Q: What surface does this 68-residue minibinder cover on its target, a bacterial DUF1801 domain-containing protein?

Target sequence: MVALTHGSKSEIQAIRSLILGADPSISEGIKWNAPSFRTTEYFATTNLREKNGVGVVLHLGAKVREIPPGGMTIDDPEKLLQWLAKDRAALALTDMNDFNAKKAAFLGIIRSWITYV

Starting binder: DYFESEYELREGIENFIEDAREFLRNLSEVIRKARNGEMSKEEAIEKIKTLIANLKISAENFIYVLEQ

Structure prediction before any mutation:
């Protein structure tokens, strides 16, 4: 997989380990041409062309789905997420120091996000 | 080296084609529901934006594969 030769491969591998470790129901696959993660549906996808690092997009999968009125409620006190839609958000990691600074909050976001998947 | 590059390119092309086919299927379903009154216009527009966003990230990652 070309992601393993990526300039941010350490960050990608750390993201993989963190997401897979968040809950036993999470598995990994290749979707949207990058490492992606699912429970019943895919909910997270790496962006290999993120400027200055690697990105992760959180979403509710490929299919048209219903979500609660008003969207998703995700506690994000450190404001890691850039919301792109009611059910879609992105975050970026520039290097391993950045990952380590964000990882605890990121883990909490993943555990909350999958309750909507 | 040479063989590994051809494998990654072929895989990238196949993955992108599959993602594009999935996009078209999901788009067709949204259009059908909107036409049948099963989905409001506002709801359909939001879901189409989501489908486009999924295709966009597939395309971005495919471009990364091409650049290798």
């Amino acid at each position: 997989m070309v992601a393993l030769t990526h300039g941010s491969k350490s960050e990608i591998q750390a993201i993989r380990s963190l997401i897979l470790g968040a809950d036993p129901s999470i598995s990994e696959g290749i979707k949207w041409n990058a490492p992606s993660f699912r429970t019943t549906e895919y909910f997270a996808t790496t962006n290999l062309r993120e400027k200055n690092g690697v990105g992760v997009v959180l979403h509710l999968g490929a299919k048209v789905r219903e979500i609660p009125p008003g969207g998703m409620t995700i506690d994000d006190p450190e404001k890691l997420l850039q919301w792109l839609a009611k059910d879609r958000a992105a975050l970026a990691l520039t290097d391993m120091n950045d990952f380590n600074a964000k990882k605890a909050a990121f883990l909490g976001i993943i555990r909350s996000w999958i309750t909507y998947v | 080296d040479y063989f590994e590059s051809e494998y990654e390119l072929r895989e990238g092309i196949e993955n992108f084609i599959e993602d594009a086919r999935e996009f078209l299927r999901n788009l067709s379903e949204v259009i059908r529901k909107a036409r049948n009154g099963e989905m409001s216009k506002e709801e359909a527009i939001e879901k189409i934006k989501t489908l486009i966003a999924n295709l966009k990230i597939s395309a971005e990652n495919f471009i990364y594969v091409l650049e290798q």

A: Its two helices lie across strands and loops, covering the target's W32 and N33, the stretch from T45 to R49, the loop from G61 to E66, and R88. All structures and outcomes here are computed, so each verdict reflects a predicted interface and no measured affinity. Each step is compared with the template, the best design so far.

Q: What happens with E11T, N54F and F62N?

A: The variant underperforms in silico. Binder N54 in helix 2 hydrogen-bonds to target R88 and the G61 backbone, while phenylalanine only rests against W32, H59, G61 and A62. Losing those bonds may be the cost, as positions 11 and 62 hardly reach the target.

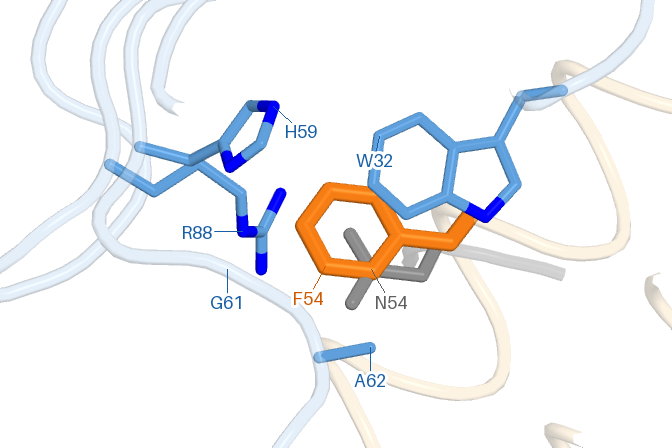
N54F near target W32, H59, G61, A62 and R88, with the old side chain gray, the new one orange and target residues blue. These views use one predicted model apiece and draw its polar contacts as dashes; some don't hold up in repeat predictions, and the text doesn't count them.

Q: How about E43Q, F62L and Q68V?

A: These underperform in silico too. E43Q removes a negative charge near target E66, which ought to help, and the other two positions are marginal. Binder D19 loses its salt bridge to target K31, but the mutated residues' own contacts offer no clear explanation.

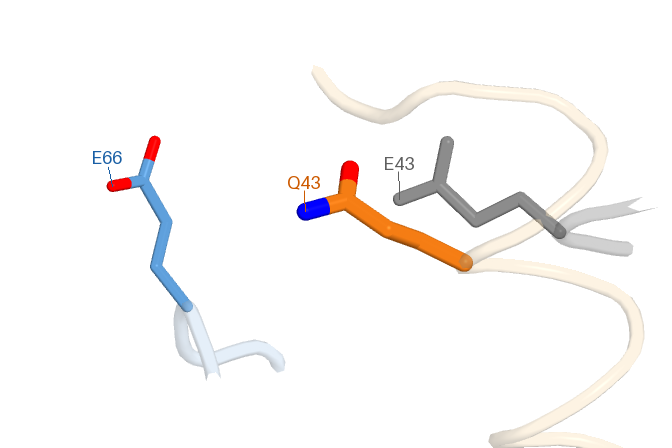
E43Q beside target E66.

Q: And F16Q, V65H and Q68V?

A: The set underperforms the template in silico. Binder Q16 and H65 gain hydrogen bonds to target N33, which their predecessors only graze, and V68 meets target A3. However, binder G12 loses its backbone bond to N33, and D19 its links to K31 and W32. The new bonds may simply displace existing ones.

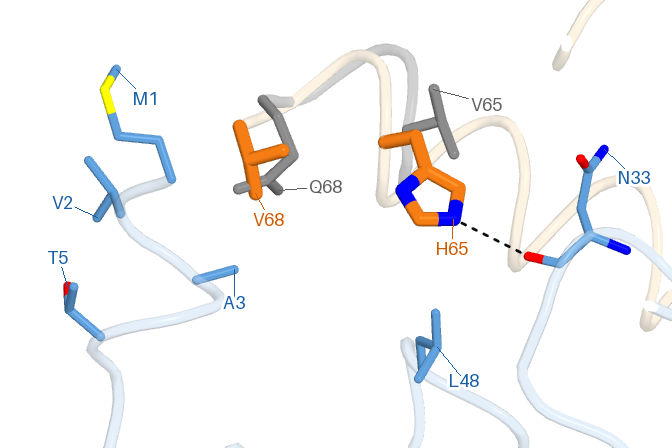
V65H and Q68V with target M1, V2, A3, T5, N33 and L48.

Q: What do S58R, E60K and I63Q do?

A: They underperform by a wide margin in silico, and the binder cannot be placed reliably. In the template, S58 sits against target W32, while E60 pairs with target R49 and I63 leans on it. Arginine could crowd the tryptophan, and lysine could be repelled by R49.

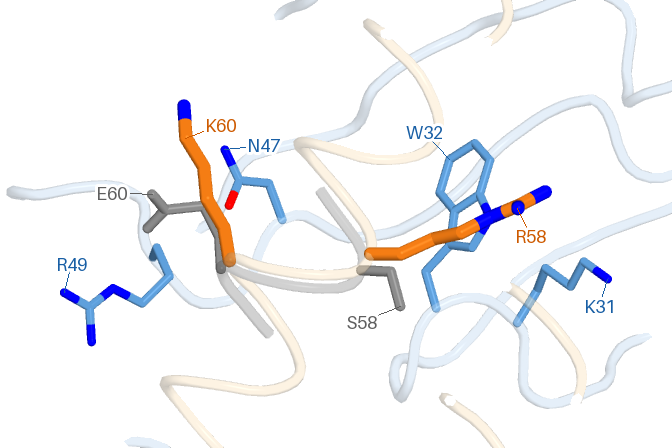
S58R and E60K with target K31, W32, N47 and R49.

Q: Where do G12Y, I63Y and E67K lead?

A: To a design that greatly underperforms in silico. Binder Y12 keeps the backbone bond to target N33, and Y63 still touches target R49. But the charge reversal at 67 removes a salt bridge to R49, and binder E60 loses its own. This suggests that the arginine prefers an acidic partner.

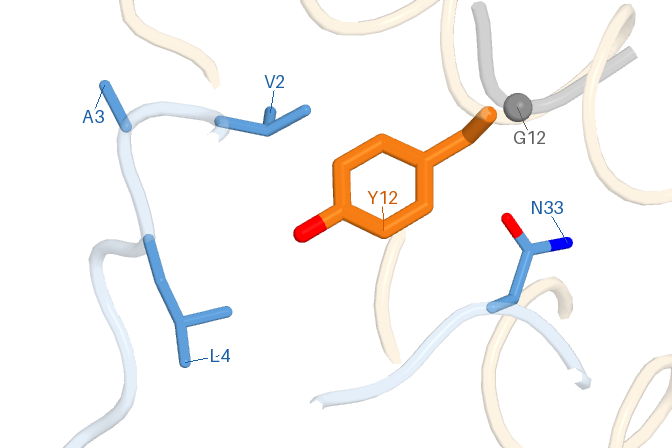
G12Y with target V2, A3, L4 and N33.

Q: What about E11D, N61M and F62V?

A: The result underperforms severely in silico, with no trustworthy binding mode. Binder N61 in helix 2 hydrogen-bonds to the backbone of target W32, T46 and L48. Methionine cannot reproduce that amide network, making it the likeliest cause, since the other two positions only brush target N33.

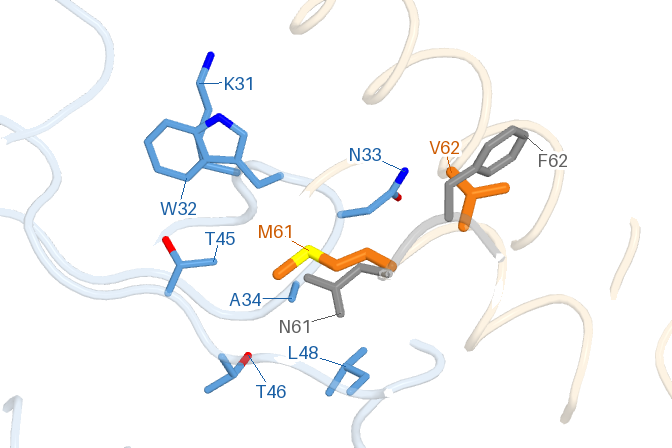
N61M and F62V laid onto the earlier design's pose, with target K31, W32, N33, A34, T45, T46 and L48.

Q: How do E8A, E22V and K47M fare?

A: They underperform in silico. Binder M47 lies against target V64 as the lysine does, and E8 has little contact to lose. Valine at 22 in helix 1 gives up both a salt bridge to target K31 and contact with A62, which plausibly explains the decline.

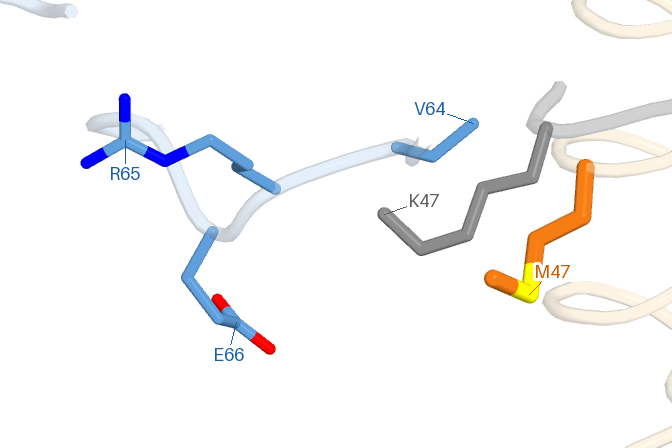
K47M with target V64, R65 and E66.

Q: And E22K, E43D and Q68F?

A: This combination heavily underperforms in silico, leaving the binder's position uncertain. E22K puts a positive charge where glutamate pairs with target K31, so repulsion is a reasonable guess. Position 43 stays acidic, and Q68 scarcely meets target T5 to begin with.

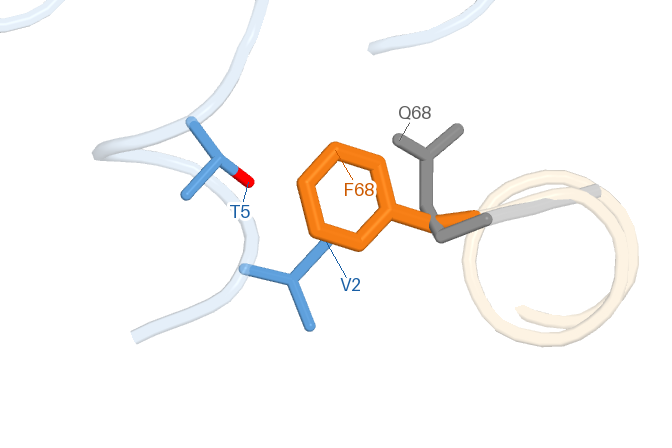
Q68F with target V2 and T5.

Q: What comes of K33R, A53L and I63L?

A: The variant outperforms in silico and becomes the template. Binder A53 touches only target R88, whereas leucine also reaches L84, and binder T50 gains a hydrogen bond to target D87. L63 stays against target R49, and binder R33 has no lasting contact. Better hydrophobic packing at 53 may outweigh D19's lost polar links, though no mutation is isolated.

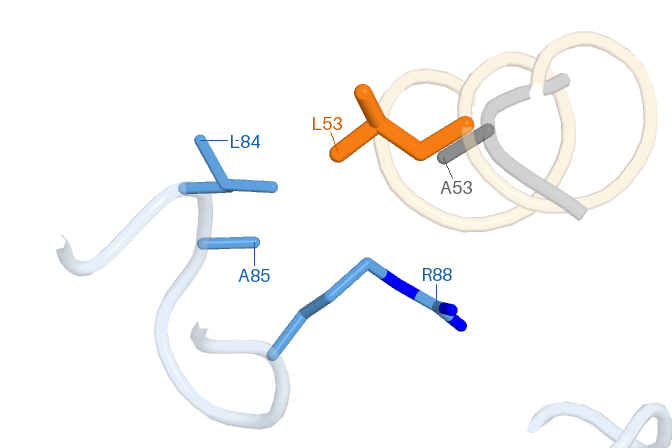
A53L with target L84, A85 and R88.

Q: What happens with D19E, K49Q and N54S?

A: They fall well behind, underperforming the new template in silico. Binder E19 adds a salt bridge to target K31 and hydrogen bonds to W32, and S54 retains asparagine's contacts with W32 and R88. However, binder Q49 loses lysine's contact with target A85, and L53 comes off R88. These small losses do not readily explain so large a drop.

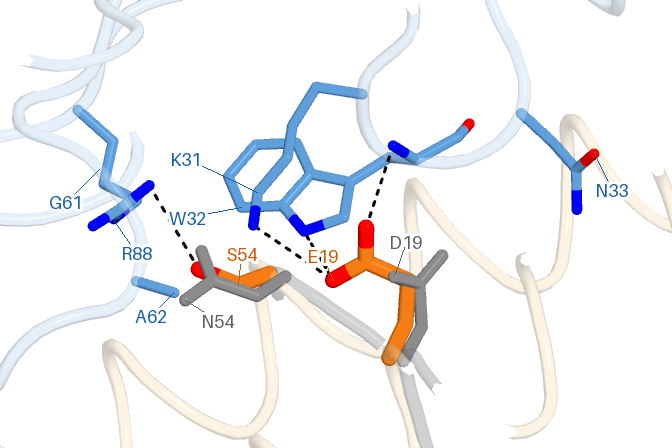
D19E and N54S with target K31, W32, N33, G61, A62 and R88.

Q: How about E6R, L51F and V65Y?

A: In silico, the design underperforms substantially. Binder R6 and Y65 lose light contacts with target M1 and N33, respectively. F51 still meets target V64, but binder K47 leaves V64, T50 leaves D87 and L53 leaves L84. The larger ring may push this part of helix 2 away.

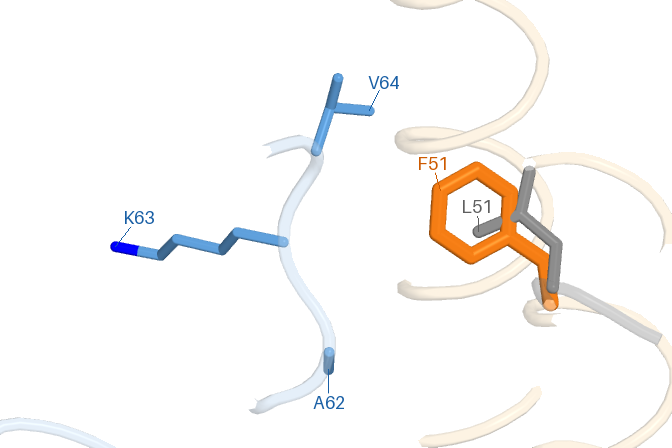
L51F with target A62, K63 and V64.

Q: And M39F, T50S and L53V?

A: This trio outperforms in silico, and all three mutations carry into the template. Binder S50 keeps the bond to target D87 and adds packing and a backbone hydrogen bond to R88. V53 still covers target L84 and R88, while position 39 remains off the interface. Smaller side chains may let helix 2 settle closer. Elsewhere, binder R33 now pairs with target E66, and E22 bonds to W32.

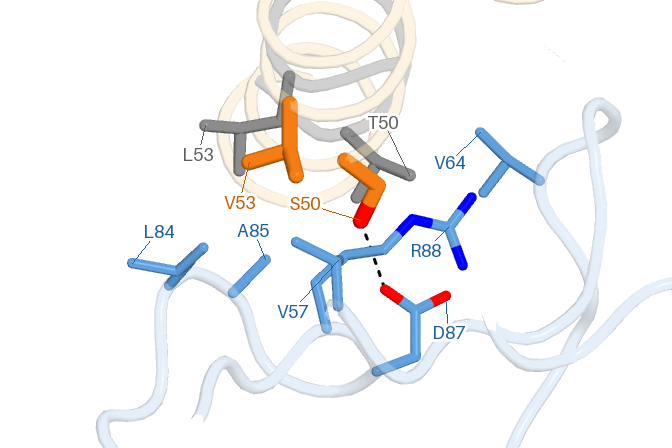
T50S and L53V with target V57, V64, L84, A85, D87 and R88.

Q: What do N26M, E46M and E67Y do?

A: They underperform sharply in silico. Binder M26 touches target A62 and K63 but lacks asparagine's bond to the A62 backbone. M46 moves from target K86 to I67, and binder Y67 forfeits the salt bridge to R49. The whole binder shifts, perhaps because nonpolar contacts fix its position less precisely.

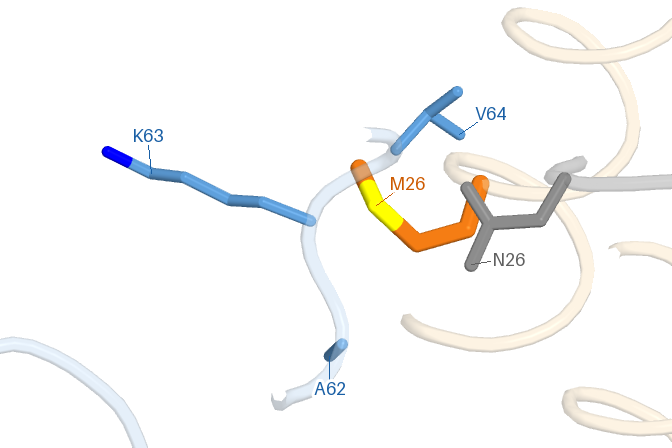
N26M with target A62, K63 and V64.

Q: What about F3I, V53L and N61Q?

A: The variant greatly underperforms in silico. Binder I3 loses phenylalanine's contacts with target L4 and I12, and L53 reaches R88 but misses L84. Q61 still bonds to the backbone of target T46 and L48, but no longer to W32, so the longer amide may fit poorly. Leucine at 53 belongs to an earlier template, which makes it a weaker suspect.

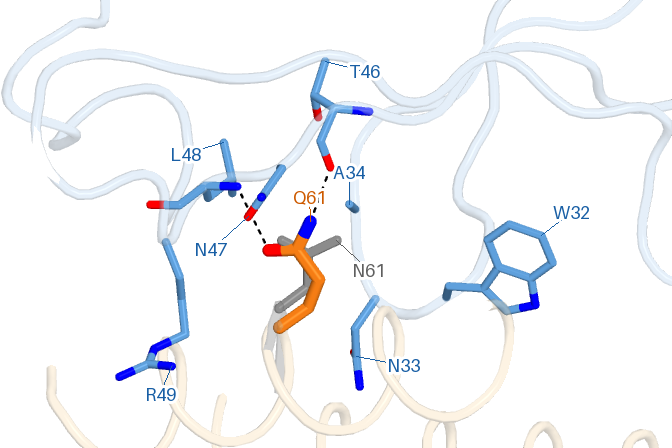
N61Q with target W32, N33, A34, T46, N47, L48 and R49.

Q: How do E46H, V53Q and E60L fare?

A: They underperform by a large margin in silico. Binder H46 stays on target K86 and adds a bond to D87, while L60 rests on R49, which E60 only skims in this template. Q53 loses target L84, and binder E22 loses its bond to W32. A polar side chain probably suits the L84 patch poorly.

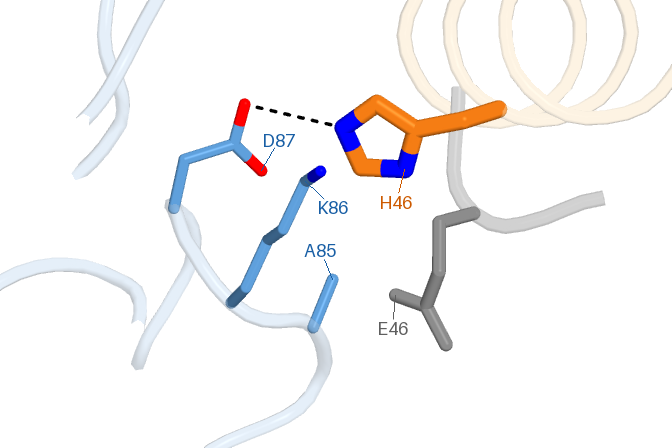
E46H with target A85, K86 and D87.

Q: And Y7E, E46V and F62R?

A: The design underperforms in silico. Binder Y7 lies against target I30 and N33 and hydrogen-bonds to N33, none of which glutamate does. V46 keeps target K86, and R62 gains a bond to N33, but binder I57 loses W32 and N47. The lost packing may outweigh the added bond.

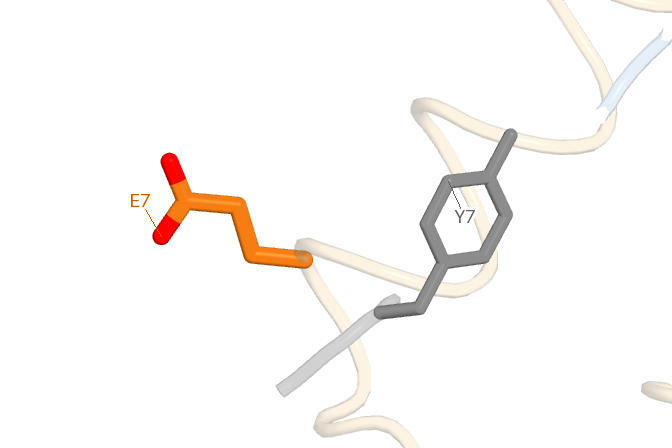
Y7E with the old binder laid onto the new pose, and no target residue close enough to draw.

Q: Which design is best overall?

A: The template carrying K33R, M39F, T50S, A53V and I63L. It far outperforms the start in silico, and its interface is predicted with confidence.

Final binder: DYFESEYELREGIENFIEDAREFLRNLSEVIRRARNGEFSKEEAIEKIKSLIVNLKISAENFLYVLEQ

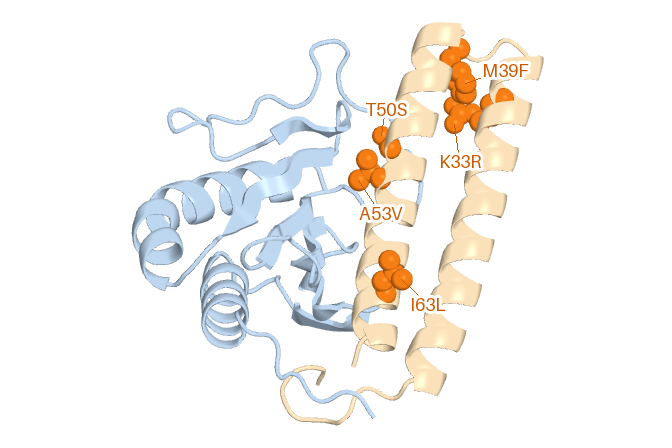
The final complex, with the target pale blue, the binder pale orange and side chains that differ from the start as orange spheres.

Q: What does this target want from a binder?

A: Mutations come in groups, so preferences at single positions are inferences. At the center, the predictions favor asparagine at binder 61 to bond with the target backbone, isoleucine at 57 and a small serine at 58 against target W32, and asparagine at 54 bridging the A62 backbone and R88. They also favor serine at 50 by target D87 and R88, a compact hydrophobe at 53 on L84, and leucine at 51 on V64.

Around that center, the favored design uses charge pairs: binder E22 with target K31, E67 with R49, and R33 and K47 with E66. Binder N26 bonds to the target's A62 backbone, L63 and Y64 lie along R49, and the aromatic Y2, F3 and Y7 cover the patch around target L4, I12 and I30.

The predictions argue against positive charges facing target K31 or R49, extra bulk at binder 51 or 58, a polar residue at 53, and replacing N61. They also warn against adding hydrogen bonds at the expense of contacts already in place.